Tuning a minibinder against a serine hydrolase

The target is a serine hydrolase from Rhizobiaceae, possibly a single domain of the full protein. The binding site spans an exposed strand and its neighboring loops and helices, with a mix of charged and aromatic side chains.

Target sequence: MPAGRVTDRFDALSRELANGRSTACIVLRHHTPVFAWGDAGRPSSVASVRKSLIGALYGIHVAEGRIDPDATLAGIGLDDRLGLTALEKTATIRDLLSARSGVYHPSVHDTQRGRPARGAHPPGTHWFYNNWDFNALGAIFNRLTGADLFEAFAERIAGPLGMQDFHTGDCRYQHGPESLHPVYKMRLSARDLARFGQLYLNGGAWLGRRILDRDWIAESTRSHSPLGGGRGYGYLWWTAEPHAPGDALSVDTAIYYASGYGGQYIVVVPDLDAVVVHRAANVDNGIDHAAMGRLLSLAIKALREEDR

Starting minibinder, 71 residues: MITFYKAGDSSAIQLSDTEFIVFWKGSYFEIRAEEGKTAKEVLKNFLRSEYEDELSESELDDMAEEFIRGA

Structure prediction before any mutation:
């Protein structure tokens, strides 16, 4: 049985996937699979890709008026184990979505690398990829909506998109002594992640139905925090202009992407009307941005050849 | 009915047919399982995830069964 598409334009991509630690790859063009490799239906940990998934839940609930992105932590009544300062409590949900909260409280699953001292930057003034922000967004969602994050994802996103491999029982909250706000861990298959990327590429529409507002997607996937040289961060999405410098995932066209430890990616390529999903073994260091950039360039080359 | 499970230094509490808390390696985890899953199935899924899919089904069965026997 062939492992992927039989056409020779994807052969180079197939060889590179087989040469490394990749477990699945899917390329969608015009909402249609044009390449599939590996075990596309097997759920596995998505690592930090989960952050982009909850970004969509936020967009849905903002549009419904259940979440105000300009609400402050003080207004929500959110605190944490060490006590948040009055300054920290001026952070808004929008600040957390863009990783600019200025709240450098310890987090569950704390990496510690490069985190500023508490109080070093007022909310809204400094970008830092801060697990506290991301964990707090899960807790805030549950508090403000009265729902469970995973059940809301199942109802509002996975169900409507037909995510056949998604099960809430594969998800879990991890608690720890560092913070009151747990990590929300999720497992999804490559084909279900491809559906999620396609939702964003479609501007929030799915089979004629509005799932997510077009304006939320536009705001989420543009840079609110320029990181130098055409790199950026939106609301829980990375952005890269064409030919962005060295340590970003970048190719010869603009992209936005979700990225997770070990080589988990959803890459949206708007100019080509394409989504590329990559999965890798979540042990060892998997693949890095340079390797993913090479895979993505091979996929883009194949897509451009199809245009003829 | 609440059911308790123990495996060495780890433990789990089943609060309902679908609600589990697992104490493991200094953390605790909340899981909301699908209807109709057995405790063994839920614990296997948890272990599969925590070992990053590196364990065989036989290894997962043995580890989950240790919890069940400790009930």
């Amino acid at each position: 049985m062939p492992a992927g598409r039989v056409t020779d334009r994807f052969d180079a991509l197939s060889r590179e996937l087989a040469n490394g630690r990749s477990t699945a790859c899917i390329v969608l063009r015009h909402h249609t699979p044009v390449f599939a490799w590996g075990d596309a239906g097997r759920p596995s940990s998505v690592a930090s890709v989960r952050k982009s998934l909850i970004g969509a839940l936020y967009g849905i609930h903002v549009a419904e008026g259940r979440i105000d992105p300009d609400a402050t932590l003080a207004g929500i009544g959110l605190d944490d184990r060490l006590g948040l300062t009055a300054l920290e409590k001026t952070a808004t949900i929008r600040d957390l979505l863009s990783a600019r909260s200025g709240v450098y409280h310890p987090s569950v699953h704390d990496t510690q690398r490069g985190r500023p001292a508490r109080g070093a930057h007022p909310p809204g003034t400094h970008w830092f990829y801060n697990n506290w922000d991301f964990n707090a967004l899960g807790a805030i969602f549950n508090r403000l909506t009265g729902a469970d994050l995973f059940e809301a994802f199942a109802e509002r996103i996975a169900g409507p998109l037909g995510m056949q491999d998604f099960h809430t029982g594969d998800c879990r909250y991890q608690h720890g002594p560092e913070s009151l706000h747990p990590v929300y861990k999720m497992r999804l298959s490559a084909r279900d992640l491809a559906r999620f990327g396609q939702l964003y590429l479609n501007g929030g529409a799915w089979l004629g139905r509005r799932i997510l507002d077009r304006d939320w997607i536009a705001e989420s996937t543009r840079s609110h925090s320029p990181l130098g040289g055409g790199r950026g961060y939106g609301y829980l999405w990375w952005t890269a202009e064409p030919h962005a410098p060295g340590d970003a995932l970048s190719v010869d066209t603009a992209i936005y992407y979700a990225s997770g430890y070990g080589g988990q990616y959803i890459v949206v390529v708007p100019d080509l009307d394409a989504v590329v999903v990559h999965r890798a073994a979540n042990v060892d260091n998997g693949i890095d941005h340079a390797a993913m950039g090479r895979l993505l360039s091979l996929a883009i080359k194949a897509l451009r050849e199809e245009d003829r | 009915m609440i059911t308790f499970y123990k495996a060495g230094d780890s433990s789990a509490i089943q609060l309902s047919d679908t609600e589990f808390i697992v104490f493991w390696k200094g953390s605790y985890f909340e899981i909301r399982a699908e209807e109709g899953k057995t405790a063994k199935e839920v614990l296997k899924n948890f272990l599969r995830s925590e070992y990053e899919d590196e364990l065989s089904e036989s290894e997962l069965d043995d580890m989950a069964e240790e919890f069940i026997r400790g009930a």

Nothing here is measured: the structures and all changes in binding come from computation.

The binder's fourth strand pairs with the target's backbone at Tyr173 and His175, while its first helix and the following loop face the target's Arg42, Arg172, Lys185 and Arg187. Each round mutates the parent, the best design so far, and is compared with it.

Round 1. What does S49A do in the binder's helix?

Result: Predicted affinity is higher, and Ala49 joins the parent. Ser49 hydrogen-bonds to the target's Arg187; alanine gives up that bond but still rests against the arginine. A small side chain seems to be enough here, though the contacts alone don't explain the gain.

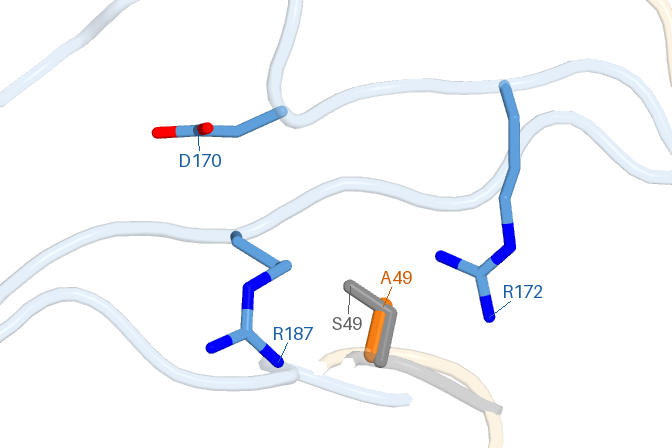
S49A beside the target's Asp170, Arg172 and Arg187, with the old side chain gray, the new one orange and target residues blue. Only one of the repeated predictions is pictured each time, with dashes for its possible hydrogen bonds; some don't hold up in repeat predictions, and the text doesn't count them.

Round 2. How does E30W/F46Q/E50D/D53W fare?

Result: Predicted affinity is much lower, and the binder cannot be placed reliably. In the parent, Glu50 forms salt bridges with the target's Arg172 and Lys185, and Asp53 with its Arg42 and Arg187. Shortening one acid and removing the other could disrupt this network, but the strand mutation and the loss of Phe46 may also matter.

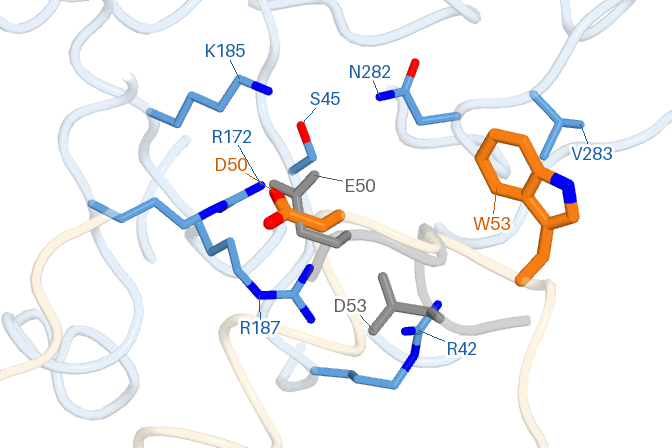
D53W and E50D, overlaid on the parent's pose, near the target's Arg42, Arg172, Lys185 and Arg187.

Round 3. What about F29Y/N45E/E50D/D53R?

Result: Again predicted affinity is far lower, with no dependable binding mode. Arg53 would bring positive charge to the target's Arg42 and Arg187, and Glu45 negative charge near its Asp170. Either repulsion is plausible, but neither is tested alone.

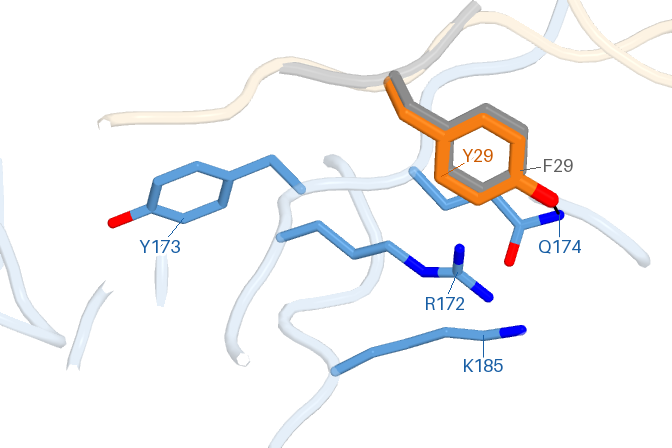
F29Y with the target's Arg172, Tyr173 and Gln174.

Round 4. What happens with A49E alone?

Result: Predicted affinity is much lower. Where alanine simply touches the target's Arg187, glutamate forms salt bridges with it and Arg172. Meanwhile, the binder's Glu50 loses its bridge to Lys185, and Glu52 its hydrogen bond to the target's Asn282. The larger, charged residue probably unsettles its neighbors, so new salt bridges need not mean a net gain.

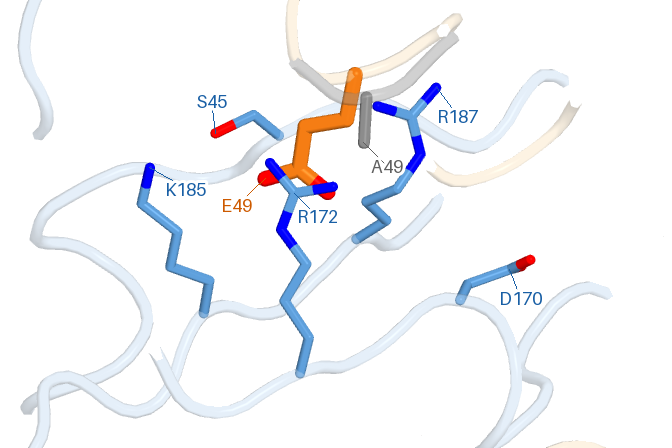
A49E near the target's Arg172, Lys185 and Arg187.

Round 5. How does E30Y/E54V compare?

Result: This pair has lower predicted affinity. Tyr30 keeps the strand pairing with the target's Tyr173 but loses glutamate's hydrogen bond to His175, and Val54, in the loop, only grazes the target's Val283. The binder's Glu52 shifts from Asn282 to Ser44 and Ser45, and Glu50 again lets go of Lys185. Either mutation could be responsible.

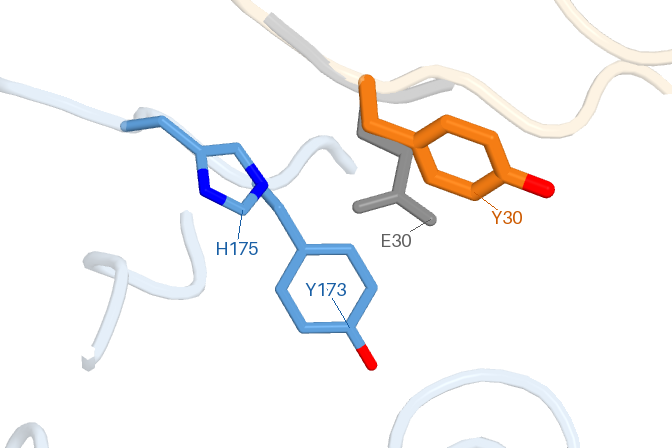
E30Y beside the target's Tyr173 and His175.

Round 6. What comes of E30F/F46Y/A49V/D53E?

Result: Predicted affinity is a great deal lower, and the modelled placement is uncertain. Phe30 has no side-chain group to hydrogen-bond to the target's His175, and the other mutations add bulk beside its arginines. Crowding is possible, but the cause stays unresolved.

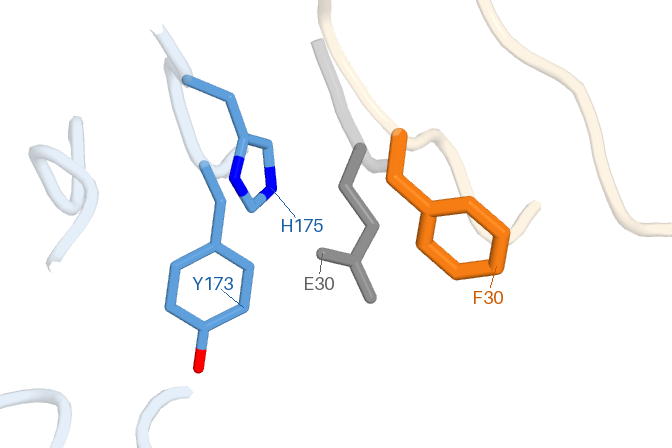
E30F with the target's Tyr173 and His175.

Round 7. And A49E/E52P together?

Result: Far lower predicted affinity. Glu49 bridges to the target's Arg187, while the binder's Asp53 loses that partner and Glu50 loses Lys185. Pro52 touches the target's Asn282 without glutamate's hydrogen bond. As in round 4, an acid at 49 appears to compete with the existing ones.

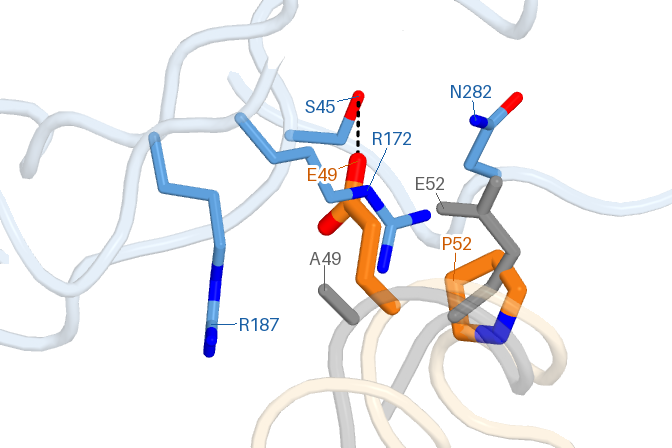
A49E and E52P near the target's Arg172, Arg187 and Asn282.

Round 8. What is the effect of E30T/E52N?

Result: Predicted affinity is higher, and both mutations carry forward. Thr30 keeps the backbone pairing with the target's Tyr173 and the hydrogen bond to His175; its branched shape also generally suits strands. Asn52 stays against the target's Asn282, though without a hydrogen bond in this model. The credit cannot be divided between them.

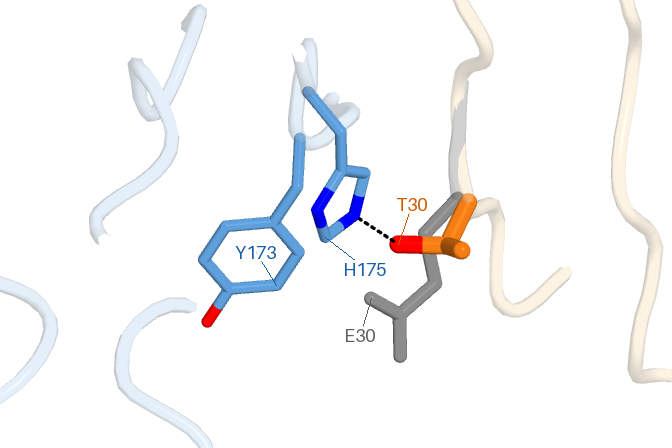
E30T beside the target's Tyr173 and His175.

Round 9. Where does F29Y/R32K/E34D/E54Q lead?

Result: To higher predicted affinity, making this the new parent. Tyr29 lies against the target's Arg172 and Gln174 as phenylalanine does, and adds a hydrogen bond to Gln174. Lys32 preserves the salt bridge to the target's Glu151. In the loops, Asp34 trades the target's His167 for the backbone of Gly169, and Gln54 makes fuller contact with Val283. No single mutation can claim the gain, but Tyr29, also present in round 3, is evidently tolerated here.

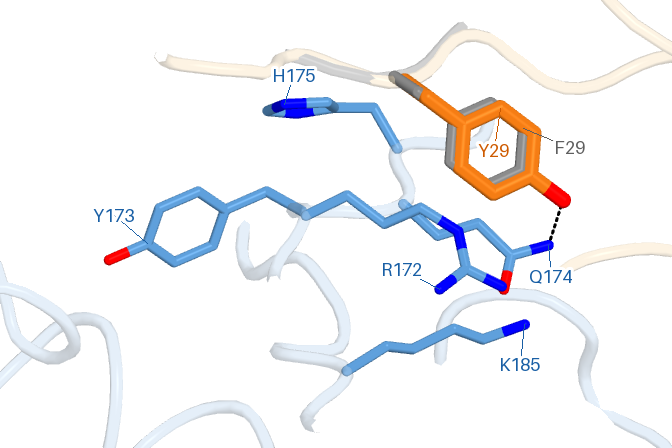
F29Y among the target's Arg172, Gln174 and His175.

Round 10. What does Y29R do on the strand?

Result: Predicted affinity is much lower, and no trustworthy complex emerges. The mutation swaps a ring lying against the target's Arg172 for another positive charge. Repulsion and lost aromatic contact are both likely costs.

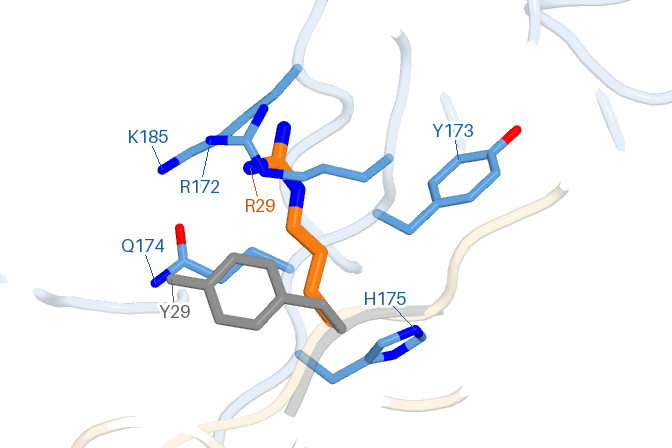
Y29R, overlaid on the parent's pose, near the target's Arg172, Gln174 and Lys185.

Round 11. How about T30M next door?

Result: Methionine gives lower predicted affinity. It keeps the backbone pairing and touches the target's Tyr173 and His175, but threonine's hydrogen bond to His175 disappears. Glutamate and threonine make that bond while tyrosine and methionine do not, suggesting it matters more than extra bulk.

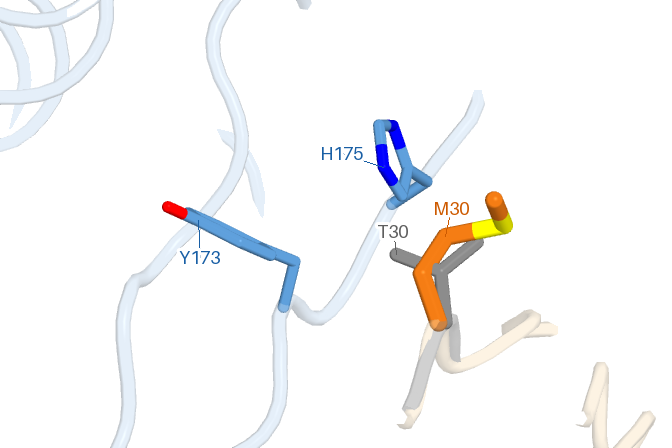
T30M with the target's Tyr173 and His175.

Round 12. What does K32Y change?

Result: Predicted affinity is lower. Tyrosine leans on the target's Tyr173 and gives up the salt bridge to Glu151 that both arginine and lysine make. Charge pairing appears more valuable here than ring contact.

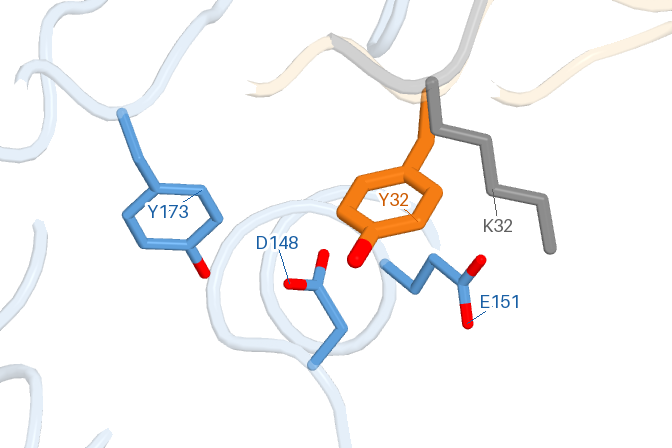
K32Y near the target's Asp148, Glu151 and Tyr173.

Round 13. How does S27R/Y28F/D34R/F46D perform?

Result: Its predicted affinity is far lower. Arg27 gains a salt bridge to the target's Glu178 but drops serine's hydrogen bond to Gln174. Phe28 keeps the pairing with His175, Arg34 moves from Gly169 to His167, and Asp46 replaces ring contact with a salt bridge to Arg172. Elsewhere, the binder's Ala49 leaves Arg187, Glu50 loses Lys185, and the binder's Arg48 approaches the like-charged Arg187. The helix seems displaced, though by which mutation is unclear.

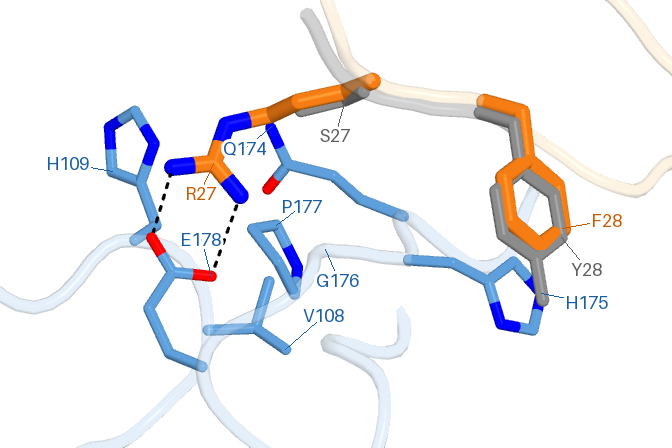
S27R and Y28F near the target's Gln174, His175 and Glu178.

Round 14. What about Y28H/F46P?

Result: Predicted affinity is much lower, with no convincing docked arrangement. His28 shrinks the ring that meets the target's His175, and Pro46 removes the one against Arg172. Proline also tends to break helices, making it a reasonable but unproven suspect.

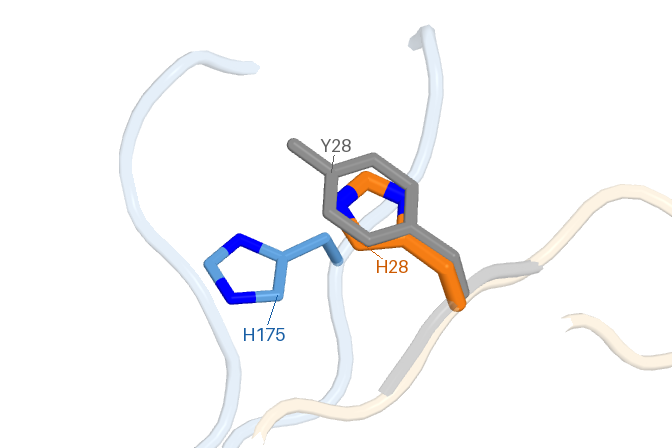
Y28H beside the target's His175.

The best design is the parent from round 9, carrying F29Y/E30T/R32K/E34D/S49A/E52N/E54Q. Its predicted affinity is much higher than the start's, and its interface is modelled with confidence. In that model, Asn52 does hydrogen-bond to the target's Asn282.

Final sequence: MITFYKAGDSSAIQLSDTEFIVFWKGSYYTIKADEGKTAKEVLKNFLRAEYNDQLSESELDDMAEEFIRGA

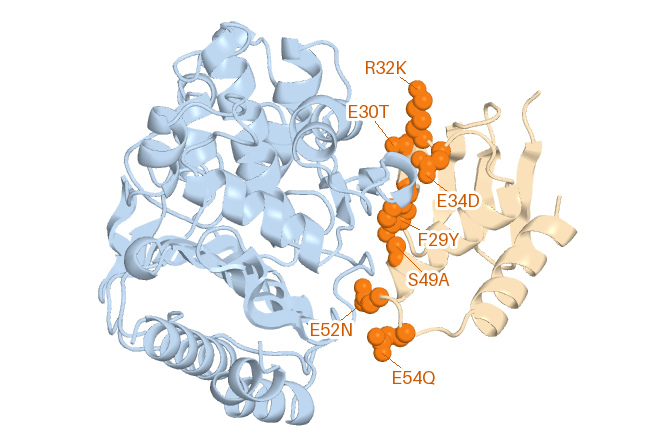
The final complex, with the target pale blue, the binder pale orange and side chains that differ from the start as orange spheres.

So what does this target want? Along the binder's strand, the predictions favor backbone pairing through positions 28 and 30, an aromatic at 29 against the target's Arg172 and Gln174, a polar residue such as threonine at 30 for His175, and a positive charge at 32 for Glu151.

In the helix and loop, they favor a small alanine at 49, with Phe46, Glu50 and Asp53 retained against the target's basic patch, although those three are only ever changed in combinations. Asp34, Asn52 and Gln54 suit the edges, with their individual contributions unknown. The predictions argue against arginine at 29, bulky residues that miss the hydrogen bond at 30, an uncharged ring at 32, and glutamate at 49, whose new salt bridges come with the loss of existing ones.